One tryptophan gives this target site its most distinctive feature: a large, flat aromatic side chain, with a glycine just before it whose backbone is open to hydrogen bonding. Nearby helices add a phenylalanine, an isoleucine, a lysine and several acidic residues. The target is a HEPN domain-containing protein from Bacteroidota, and the sequence shown may be only one domain of it. The binder is a nanobody, which meets its target mainly through three loops, CDR1, CDR2 and CDR3.

Everything here, structures and outcomes alike, is computed by prediction and judged at the modelled interface; nothing is measured.

Target sequence: MTILEHIHWWKEDALRSWETAVFNKDGKQYVFSLFAFHLTIEKLLKAIWIKDNNAEYPPRTHDLTILYNQTDLDLPNGWYDYLGTINEWNIEGRYPDYKLKIYKRASAEYLGEHFIKLTALKDLLISKIDS
Starting binder sequence: QVQLVESGGGLVQAGGSLRLSCAASGSISRIDVMGWYRQAPGKQRELVAAITALGTIDYADSVKGRFTLSRDNAKNTVYLQMNSLKPEDTAVYYCNVYADYEYWGQGTQVTVSS

Predicted complex (target, then binder):
């Protein structure tokens, strides 16, 4: 695949994760919704990483701040801090006490607080990919 | 530094209407989200309605069809039109703006009497 085809693939895969996150939010599966929102942002950042570095294979990390720091993005500090918040939603490989913390935090109210901010961030990252 | 000016709260009879406004001013480079949250005594703060820079709006299920959020980008102002008000809508309503940081208004009381 070309660099452009890799960028397109990561963007489209991010959009699939977005749909999964929304489906789980609407279905009251809040922990899985948050996890899928994290995956969405990760995949968008990987698409931007490929574009900015002109290279086919982004780092195999789930840490959004590591990915961000390797892109040419210059987001306001509020959005950078928010990446740290989203990082907490990746429960893969975490111990049960950490997963329980996320389970207790994940509620309709918590998703409601974050969904509009996630929508704004998704749109911002897509605009950087498409520019 | 961003300043939020809230107005439009008050006391209203059930079935009535109110219009809240929140104007953001100060050193504003870009506003990514604007909206309203509310908190009743003894309850958690909850989203009422919010809008992104691109115009996507999210409403709480409890207010859909009764409340309408709109925005004036030239004035950095968001409006909440609240119709068919119920006693359950009684709360302090907080303006929220997400820009370089997240900013909160001081809150405006809405009281709906039966």
């Amino acid at each position: 695949m070309t660099i452009l085809e890799h960028i397109h693939w990561w963007k489209e895969d991010a959009l699939r994760s977005w749909e999964t996150a929304v489906f789980n939010k609407d279905g009251k599966q809040y922990v899985f919704s948050l996890f899928a929102f994290h995956l969405t942002i990760e995949k968008l950042l990987k698409a931007i990483w490929i574009k900015d570095n002109n290279a086919e294979y982004p780092p195999r990390t789930h840490d959004l701040t590591i990915l961000y720091n390797q892109t040419d993005l210059d987001l306001p500090n509020g959005w950078y801090d928010y990446l740290g918040t989203i990082n907490e939603w990746n429960i893969e490989g975490r111990y049960p006490d950490y997963k329980l913390k996320i389970y207790k935090r994940a509620s309709a109210e918590y998703l409601g607080e974050h969904f509009i901010k996630l929508t704004a961030l998704k749109d911002l990252l897509i605009s950087k990919i498409d520019s | 530094q961003v300043q939020l000016v809230e107005s439009g709260g008050g006391l209203v009879q059930a079935g009535g209407s109110l219009r809240l406004s929140c104007a953001a001013s100060g050193s504003i480079s870009r506003i990514d989200v604007m909206g309203w949250y509310r908190q009743a005594p003894g309850k958690q703060r909850e989203l009422v309605a919010a809008i992104t820079a691109l115009g996507t709006i999210d409403y709480a299920d409890s207010v859909k069809g009764r409340f309408t959020l709109s925005r004036d980008n030239a004035k950095n102002t968001v409006y909440l039109q609240m119709n068919s008000l119920k006693p359950e809508d009684t709360a302090v309503y907080y303006c929220n703006v997400y820009a370089d940081y997240e900013y909160w208004g001081q809150g405006t009381q809405v009281t709906v009497s039966s």

Residues are numbered sequentially along each chain. In the starting model, binder Tyr98 and Asp32 meet target Trp79, binder Glu102 forms a salt bridge with target Lys117, and CDR2 lies along the helix that runs from target Phe115 to Asp123. Each trial changes the incumbent, meaning the best design so far, and a mutation is carried forward only if the prediction improves.

## Trial 1: S29G

Problem: Ser29 sits in CDR1 of the binder. What is S29G likely to do to binding?

Solution: Likely nothing; the variant is predicted to be about level with the incumbent, which stays as it is. Neither Ser29 nor Gly29 makes a steady contact with the target. Removing a small polar side chain that touches nothing probably costs little.

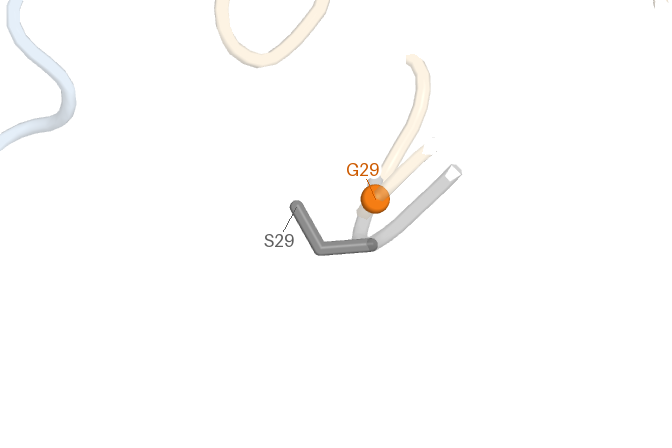
S29G in close-up, with the old side chain in gray and the new one in orange; target residues would be blue, but none is close enough to be drawn. Here and below, any dashes link polar atoms that lie close in one sampled model; the discussion ignores those that don't recur across predictions.

## Trial 2: Y98W

Problem: Tyr98 sits in CDR3. How does the Y98W variant bind the target compared with the incumbent?

Solution: It is predicted to bind more tightly, and it becomes the new incumbent. Tyr98 lies against target Trp79 and Lys117, and its side chain hydrogen-bonds to the backbone of Gly78. Trp98 gives up that hydrogen bond but touches Gly78, Trp79, Tyr82 and Lys117. The larger aromatic surface plausibly repays the lost bond.

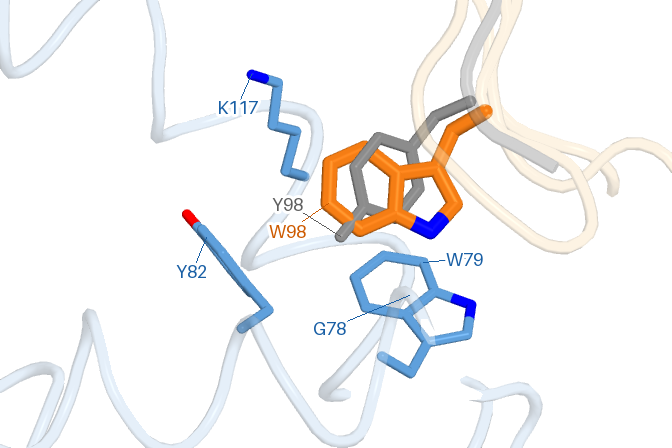
Y98W in close-up, with target residues Gly78, Trp79, Tyr82 and Lys117.

## Trial 3: V33A

Problem: Val33 is in CDR1. Were the binder to carry V33A, how would it fare against the target relative to the incumbent?

Solution: Likely better, so Ala33 joins Trp98 in the new incumbent. Val33 rests against target Ile116, whereas Ala33 only grazes Ala120. The contacts alone do not explain a gain, since the mutation appears to give some up. Perhaps the smaller side chain relieves crowding.

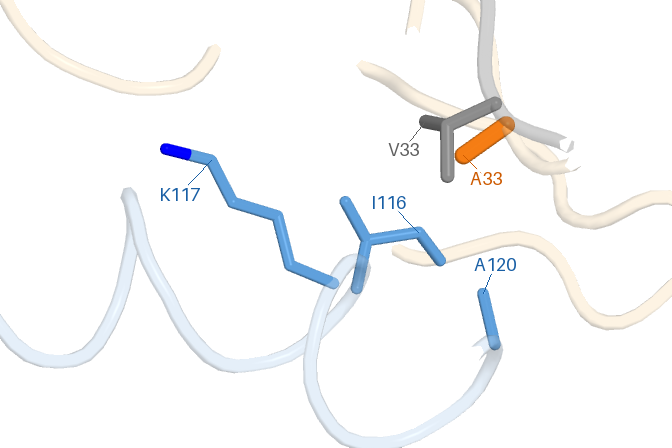
V33A in close-up, with target residues Ile116, Lys117 and Ala120.

## Trial 4: L54P

Problem: Leu54 sits in CDR2. Does L54P make the binder stick better to the target?

Solution: No, it is predicted to make binding far worse, and the incumbent stays. Leu54 lies against target Asp123, but Pro54 hardly reaches it. Binder Gln44 gains a contact with Glu109, which does not rescue the design. Proline's smaller, more rigid side chain probably cannot fill leucine's place.

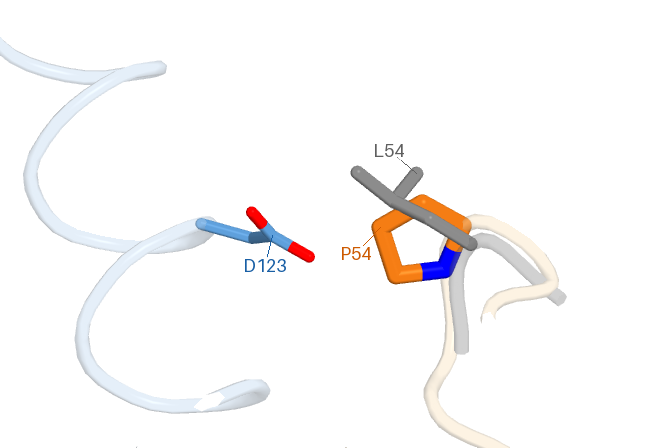
L54P in close-up, with target residue Asp123.

## Trial 5: A99N

Problem: Ala99 follows Trp98 in CDR3. Does A99N reduce the binder's affinity for the target?

Solution: Yes, predicted affinity falls by a large margin, and the incumbent keeps its alanine. Ala99 lightly brushes target Trp79, while Asn99 has no steady contact. The neighboring Asp100 now touches Pro76, without making up the loss. A bulkier, polar side chain may suit this spot beside an aromatic residue poorly.

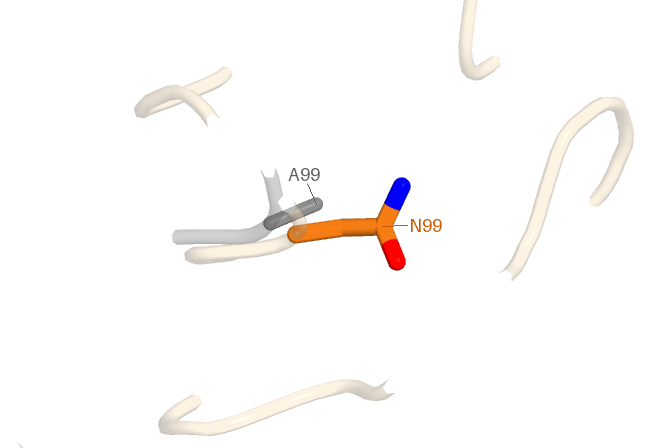
A99N in close-up; no target residue is close enough to be drawn.

## Trial 6: I51L

Problem: Ile51 is in CDR2. Compare the I51L variant with the incumbent: which is predicted to bind the target more tightly?

Solution: The incumbent does, and it stays; the variant is predicted to be worse. Both Ile51 and Leu51 make only a slight contact with target Ile116, so the contacts do not explain the drop. The two side chains are equally greasy but differently branched, so shape may matter here.

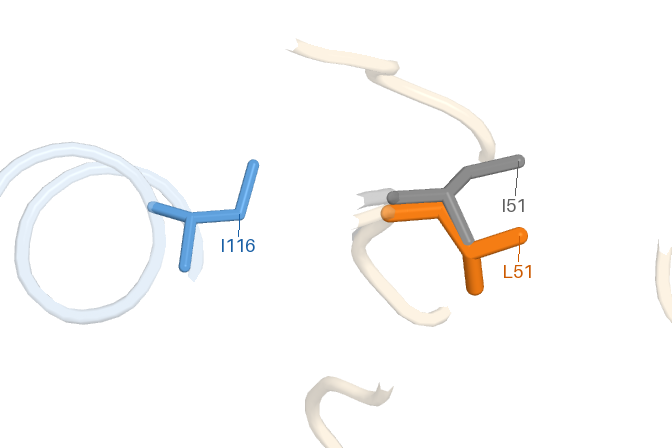
I51L in close-up, with target residue Ile116.

## Trial 7: D58T

Problem: Asp58 sits late in CDR2. What is D58T likely to do to binding?

Solution: Likely nothing much; the prediction is about level, and the incumbent keeps Asp58. Asp58 lies against target Phe115, and Thr58 touches both Phe115 and Ile116. Elsewhere, Arg30 reaches Pro76, the Tyr37 side chain hydrogen-bonds to the backbone of Gly112, and Gln44 meets Glu109. Against that, Thr52 loses Ile116, Trp98 loses Gly78, and Asp100 loses a backbone-to-backbone hydrogen bond with Gly78. These gains and losses may roughly cancel.

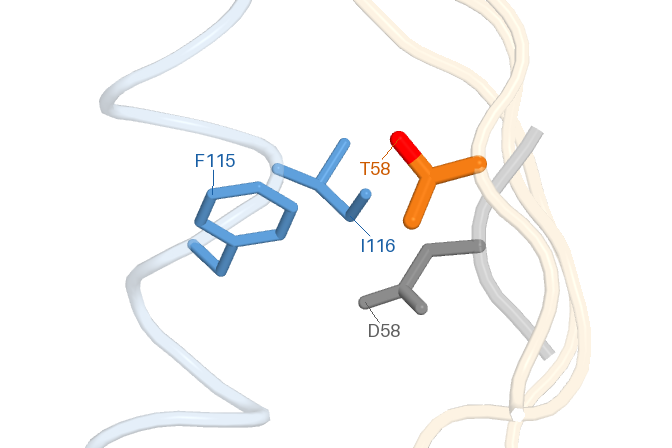
D58T in close-up, with target residues Phe115 and Ile116.

## Trial 8: Y101N

Problem: Tyr101 is in CDR3. How does the Y101N variant bind the target compared with the incumbent?

Solution: It is predicted to bind about as well, and the incumbent stays. Tyr101 lies against target Asn77 and Gly78, while the smaller Asn101 keeps only Gly78. The aromatic ring's extra contact seems to add little here.

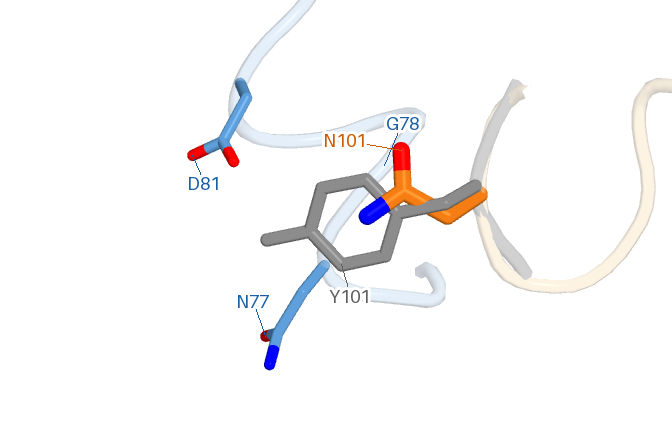
Y101N in close-up, with target residues Asn77, Gly78 and Asp81.

## Trial 9: L54V

Problem: Position 54 in CDR2 comes up again, now with a milder swap. Were the binder to carry L54V, how would it fare relative to the incumbent?

Solution: Likely far worse, so Leu54 remains. Both Leu54 and Val54 touch target Asp123, so the listed contact does not account for so large a fall. Valine is greasy like leucine but shorter, which hints that reach matters as well as character.

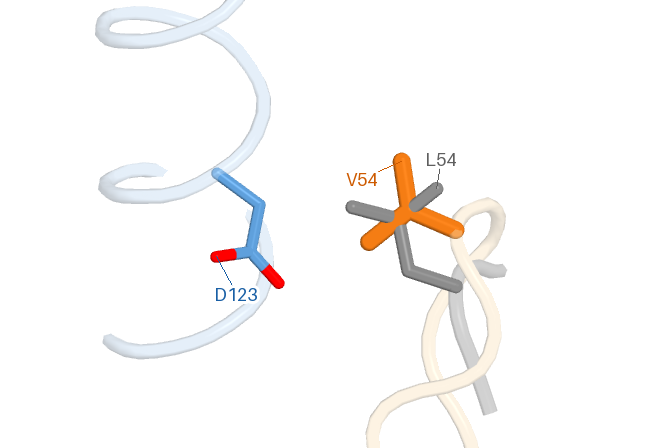
L54V in close-up, with target residue Asp123.

## Trial 10: T56I + D58N

Problem: Two CDR2 residues change together, Thr56 and Asp58. Does T56I + D58N make the binder stick better to the target?

Solution: No, the pair is predicted to make binding far worse, and the incumbent stays. Ile56 still lies against target Thr119, as Thr56 does, and Asn58 still lies against Phe115, as Asp58 does. The contacts therefore give no reason for the loss, and the trial cannot say which mutation is responsible.

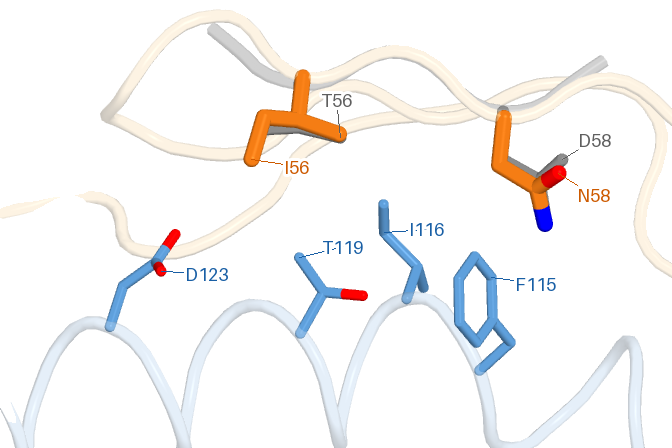
T56I + D58N in close-up, with target residues Phe115, Ile116, Thr119 and Asp123.

## Trial 11: T52I

Problem: Thr52 sits in the middle of the CDR2 contact. Does T52I reduce the binder's affinity for the target?

Solution: Yes, predicted affinity drops by a large margin, and Thr52 stays in the incumbent. Thr52 touches target Ile116, Thr119 and Ala120. With Ile52, the model no longer settles on a dependable placement, so there are no new contacts to interpret. Isoleucine lacks threonine's polar hydroxyl group, and losing it may matter here.

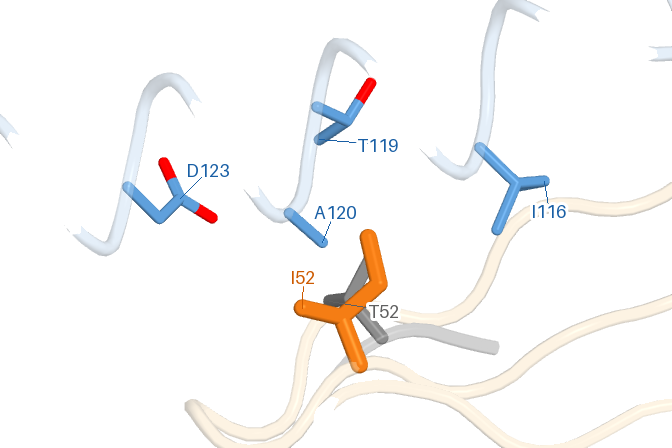
T52I in close-up, with target residues Ile116, Thr119, Ala120 and Asp123.

## Trial 12: T56L + D58E

Problem: The same CDR2 pair changes in another way. Compare the T56L + D58E variant with the incumbent: which is predicted to bind the target more tightly?

Solution: The incumbent does, by a large margin, and it stays. Leu56 keeps the contact with target Thr119, and Glu58 keeps the one with Phe115. Binder Arg45 even gains a salt bridge with target Glu113. The contacts do not explain the fall, and again the two mutations cannot be separated.

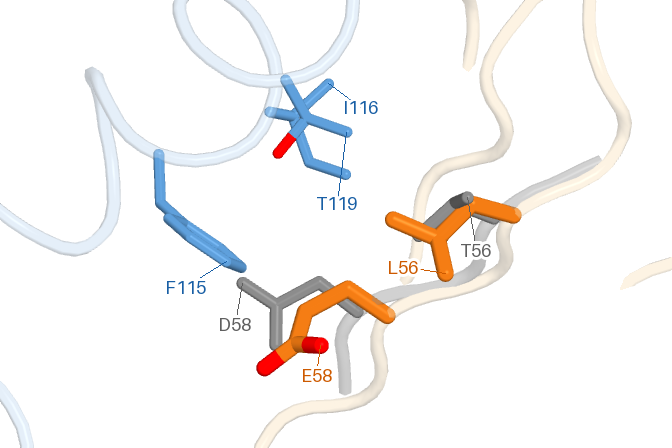
T56L + D58E in close-up, with target residues Phe115, Ile116 and Thr119.

## Trial 13: A53G + D58T

Problem: D58T returns, this time with a second CDR2 mutation, A53G. What is the pair likely to do to binding?

Solution: Likely enhance it; the pair is predicted to be better, and both mutations enter the new incumbent. Neither Ala53 nor Gly53 steadily touches the target, and Thr58 keeps Asp58's contact with Phe115. Arg30 gains Pro76, and Tyr37 gains contact with Gly112 and a side-chain hydrogen bond to its backbone. Asp100 loses its backbone-to-backbone bond with Gly78, and Tyr101 loses Asn77. D58T alone is roughly neutral in Trial 7, so Gly53 appears to help alongside Thr58, perhaps through loop flexibility. A53G alone is untested.

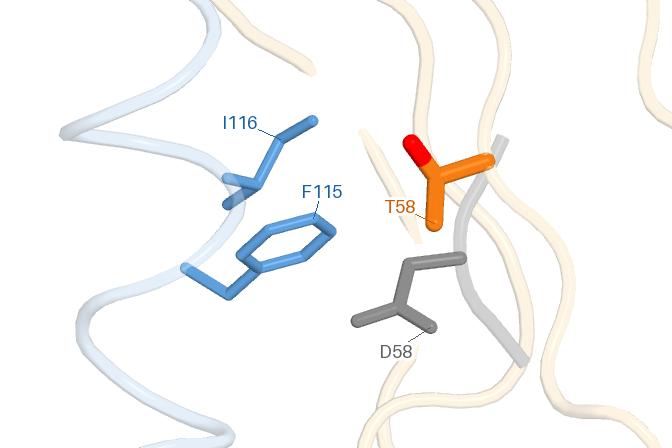
D58T, from the A53G + D58T variant, in close-up with target residues Phe115 and Ile116.

## Trial 14: D100H

Problem: Asp100 is in CDR3. How does the D100H variant bind the target compared with the incumbent?

Solution: It is predicted to bind more weakly, and the incumbent stays. Asp100 touches target Pro76, and its side chain hydrogen-bonds to the backbone of Gly78. His100 touches Pro76 and Asn77 and bonds to Gly78 through its backbone instead. Tyr101 also loses a hydrogen bond to target Asp81. Losing these polar side-chain links may outweigh the added contact.

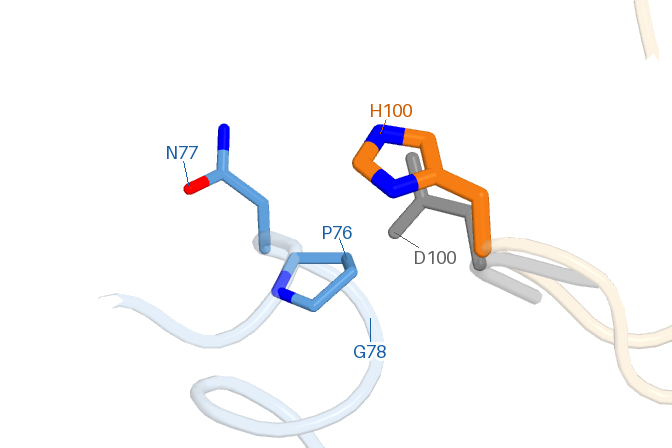
D100H in close-up, with target residues Pro76, Asn77 and Gly78.

## Trial 15: T52K + T58L

Problem: Two CDR2 threonines change at once. Were the binder to carry T52K + T58L, how would it fare relative to the incumbent?

Solution: Likely far worse, so both threonines stay. In the incumbent, Thr52 touches target Thr119 and Ala120 and hydrogen-bonds to Asp123, while Thr58 lies against Phe115. The variant gives no trustworthy placement, so its contacts cannot be read. Lysine is much longer than threonine and may not fit, but the trial does not separate it from T58L.

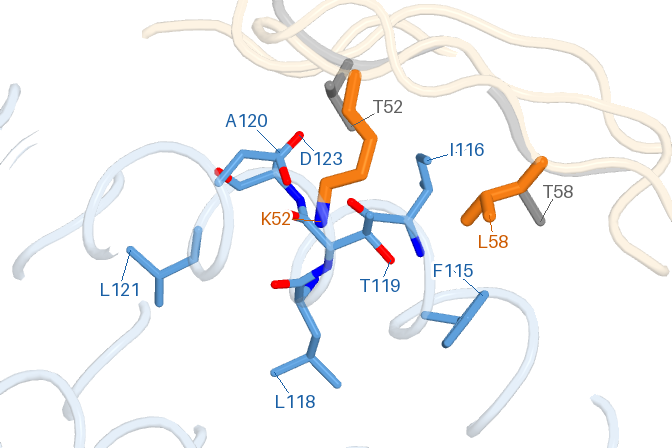
T52K + T58L, laid onto the earlier design's pose, with target residues Phe115, Ile116, Leu118, Thr119, Ala120, Leu121 and Asp123.

## Trial 16: A50F

Problem: Ala50 lies at the start of the CDR2 contact. Does A50F make the binder stick better to the target?

Solution: No, predicted binding stays roughly where it is, and the incumbent keeps Ala50. Ala50 touches target Ile116, while Phe50 spreads over Phe115, Ile116 and Thr119, and Ala33 gains Ile116. The extra contact brings no predicted gain; the cost of fitting a bulky ring may offset it.

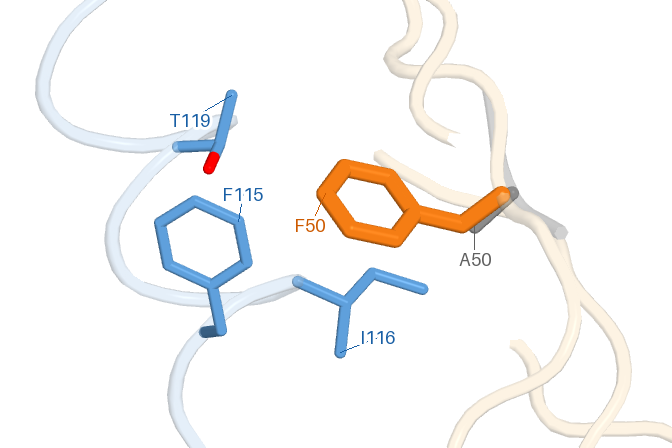
A50F in close-up, with target residues Phe115, Ile116 and Thr119.

## Trial 17: L54R

Problem: Position 54 now receives a positive charge, close to the target's Asp123. Does L54R reduce the binder's affinity?

Solution: Yes, predicted affinity falls by a large margin, and Leu54 stays. Leu54 touches target Asp123 and Leu124, but Arg54 keeps only Asp123. Tyr37 loses its contact and hydrogen bond with Gly112, and Arg45 loses a backbone hydrogen bond to Glu109. Asp100 regains a backbone-to-backbone bond with Gly78. Opposite charges might be expected to attract, yet losing the greasy contact with Leu124 may cost more.

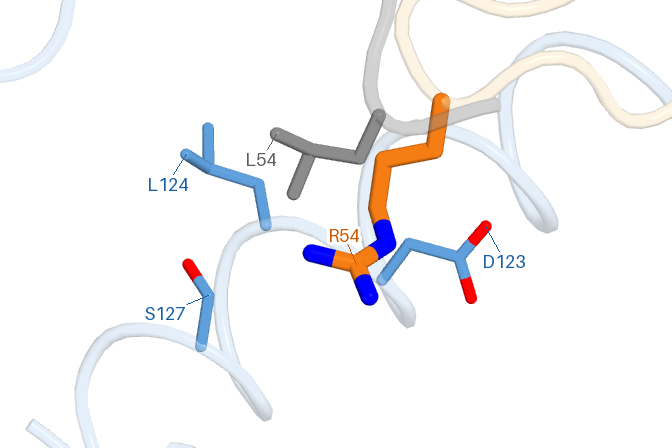
L54R in close-up, with target residues Asp123, Leu124 and Ser127.

## Trial 18: L54Q

Problem: Glutamine is polar but uncharged. Compare the L54Q variant with the incumbent: which is predicted to bind the target more tightly?

Solution: The incumbent does, by a large margin, and it stays. Gln54 keeps target Asp123 but loses Leu124. Arg30 loses Pro76, and Tyr37 loses its contact and hydrogen bond with Gly112, while Asp100 regains its backbone-to-backbone bond with Gly78. A polar side chain probably makes a poor partner for Leu124.

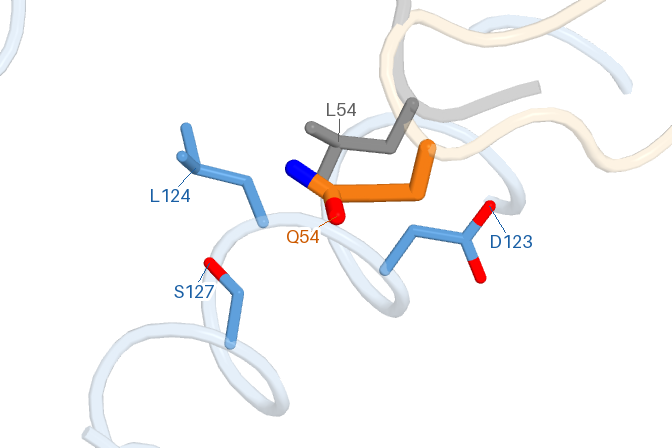
L54Q in close-up, with target residues Asp123, Leu124 and Ser127.

## What this target wants from a binder

The overall best design carries V33A, A53G, D58T and Y98W, and is predicted to be far better than the start.

Final binder sequence: QVQLVESGGGLVQAGGSLRLSCAASGSISRIDAMGWYRQAPGKQRELVAAITGLGTITYADSVKGRFTLSRDNAKNTVYLQMNSLKPEDTAVYYCNVWADYEYWGQGTQVTVSS

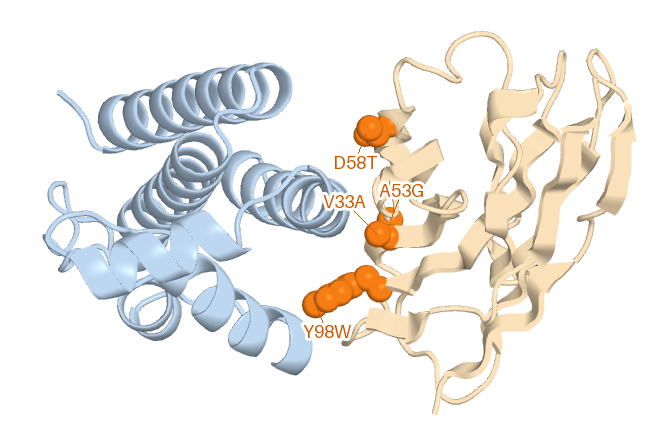
The whole final complex, with the target in pale blue, the binder in pale orange and the side chains that differ from the start as orange spheres.

The predictions favor a broad aromatic side chain at binder position 98, where tryptophan spans target Trp79, Tyr82 and Lys117. Beside it, they favor a small alanine at 99 over asparagine, and aspartate at 100 over histidine.

In CDR2, Leu54 is the least replaceable residue tested. Proline, valine, arginine and glutamine all bring large predicted losses, so this spot near target Asp123 and Leu124 seems to want leucine's size and greasy character together. Thr52 also looks important: isoleucine alone is predicted to be far worse, while lysine fails only in company with T58L. Ile51 is preferred to leucine.

Other lessons are less certain. Alanine at 33 is favored over valine. Thr58 is neutral alone and favorable with Gly53. Changes at Thr56 fare badly, but always alongside a change at 58, so neither position can be blamed. Positions 29, 50 and 101 tolerate the single swaps tried.

The modelled contacts of Asp32 with target Trp79, of Arg45 with Glu113 and of Glu102 with Lys117 look worth keeping, though no trial tests them directly. The main things to avoid are replacing Leu54, putting isoleucine at 52, and assuming that more contact, or an attractive charge, guarantees a better predicted binder.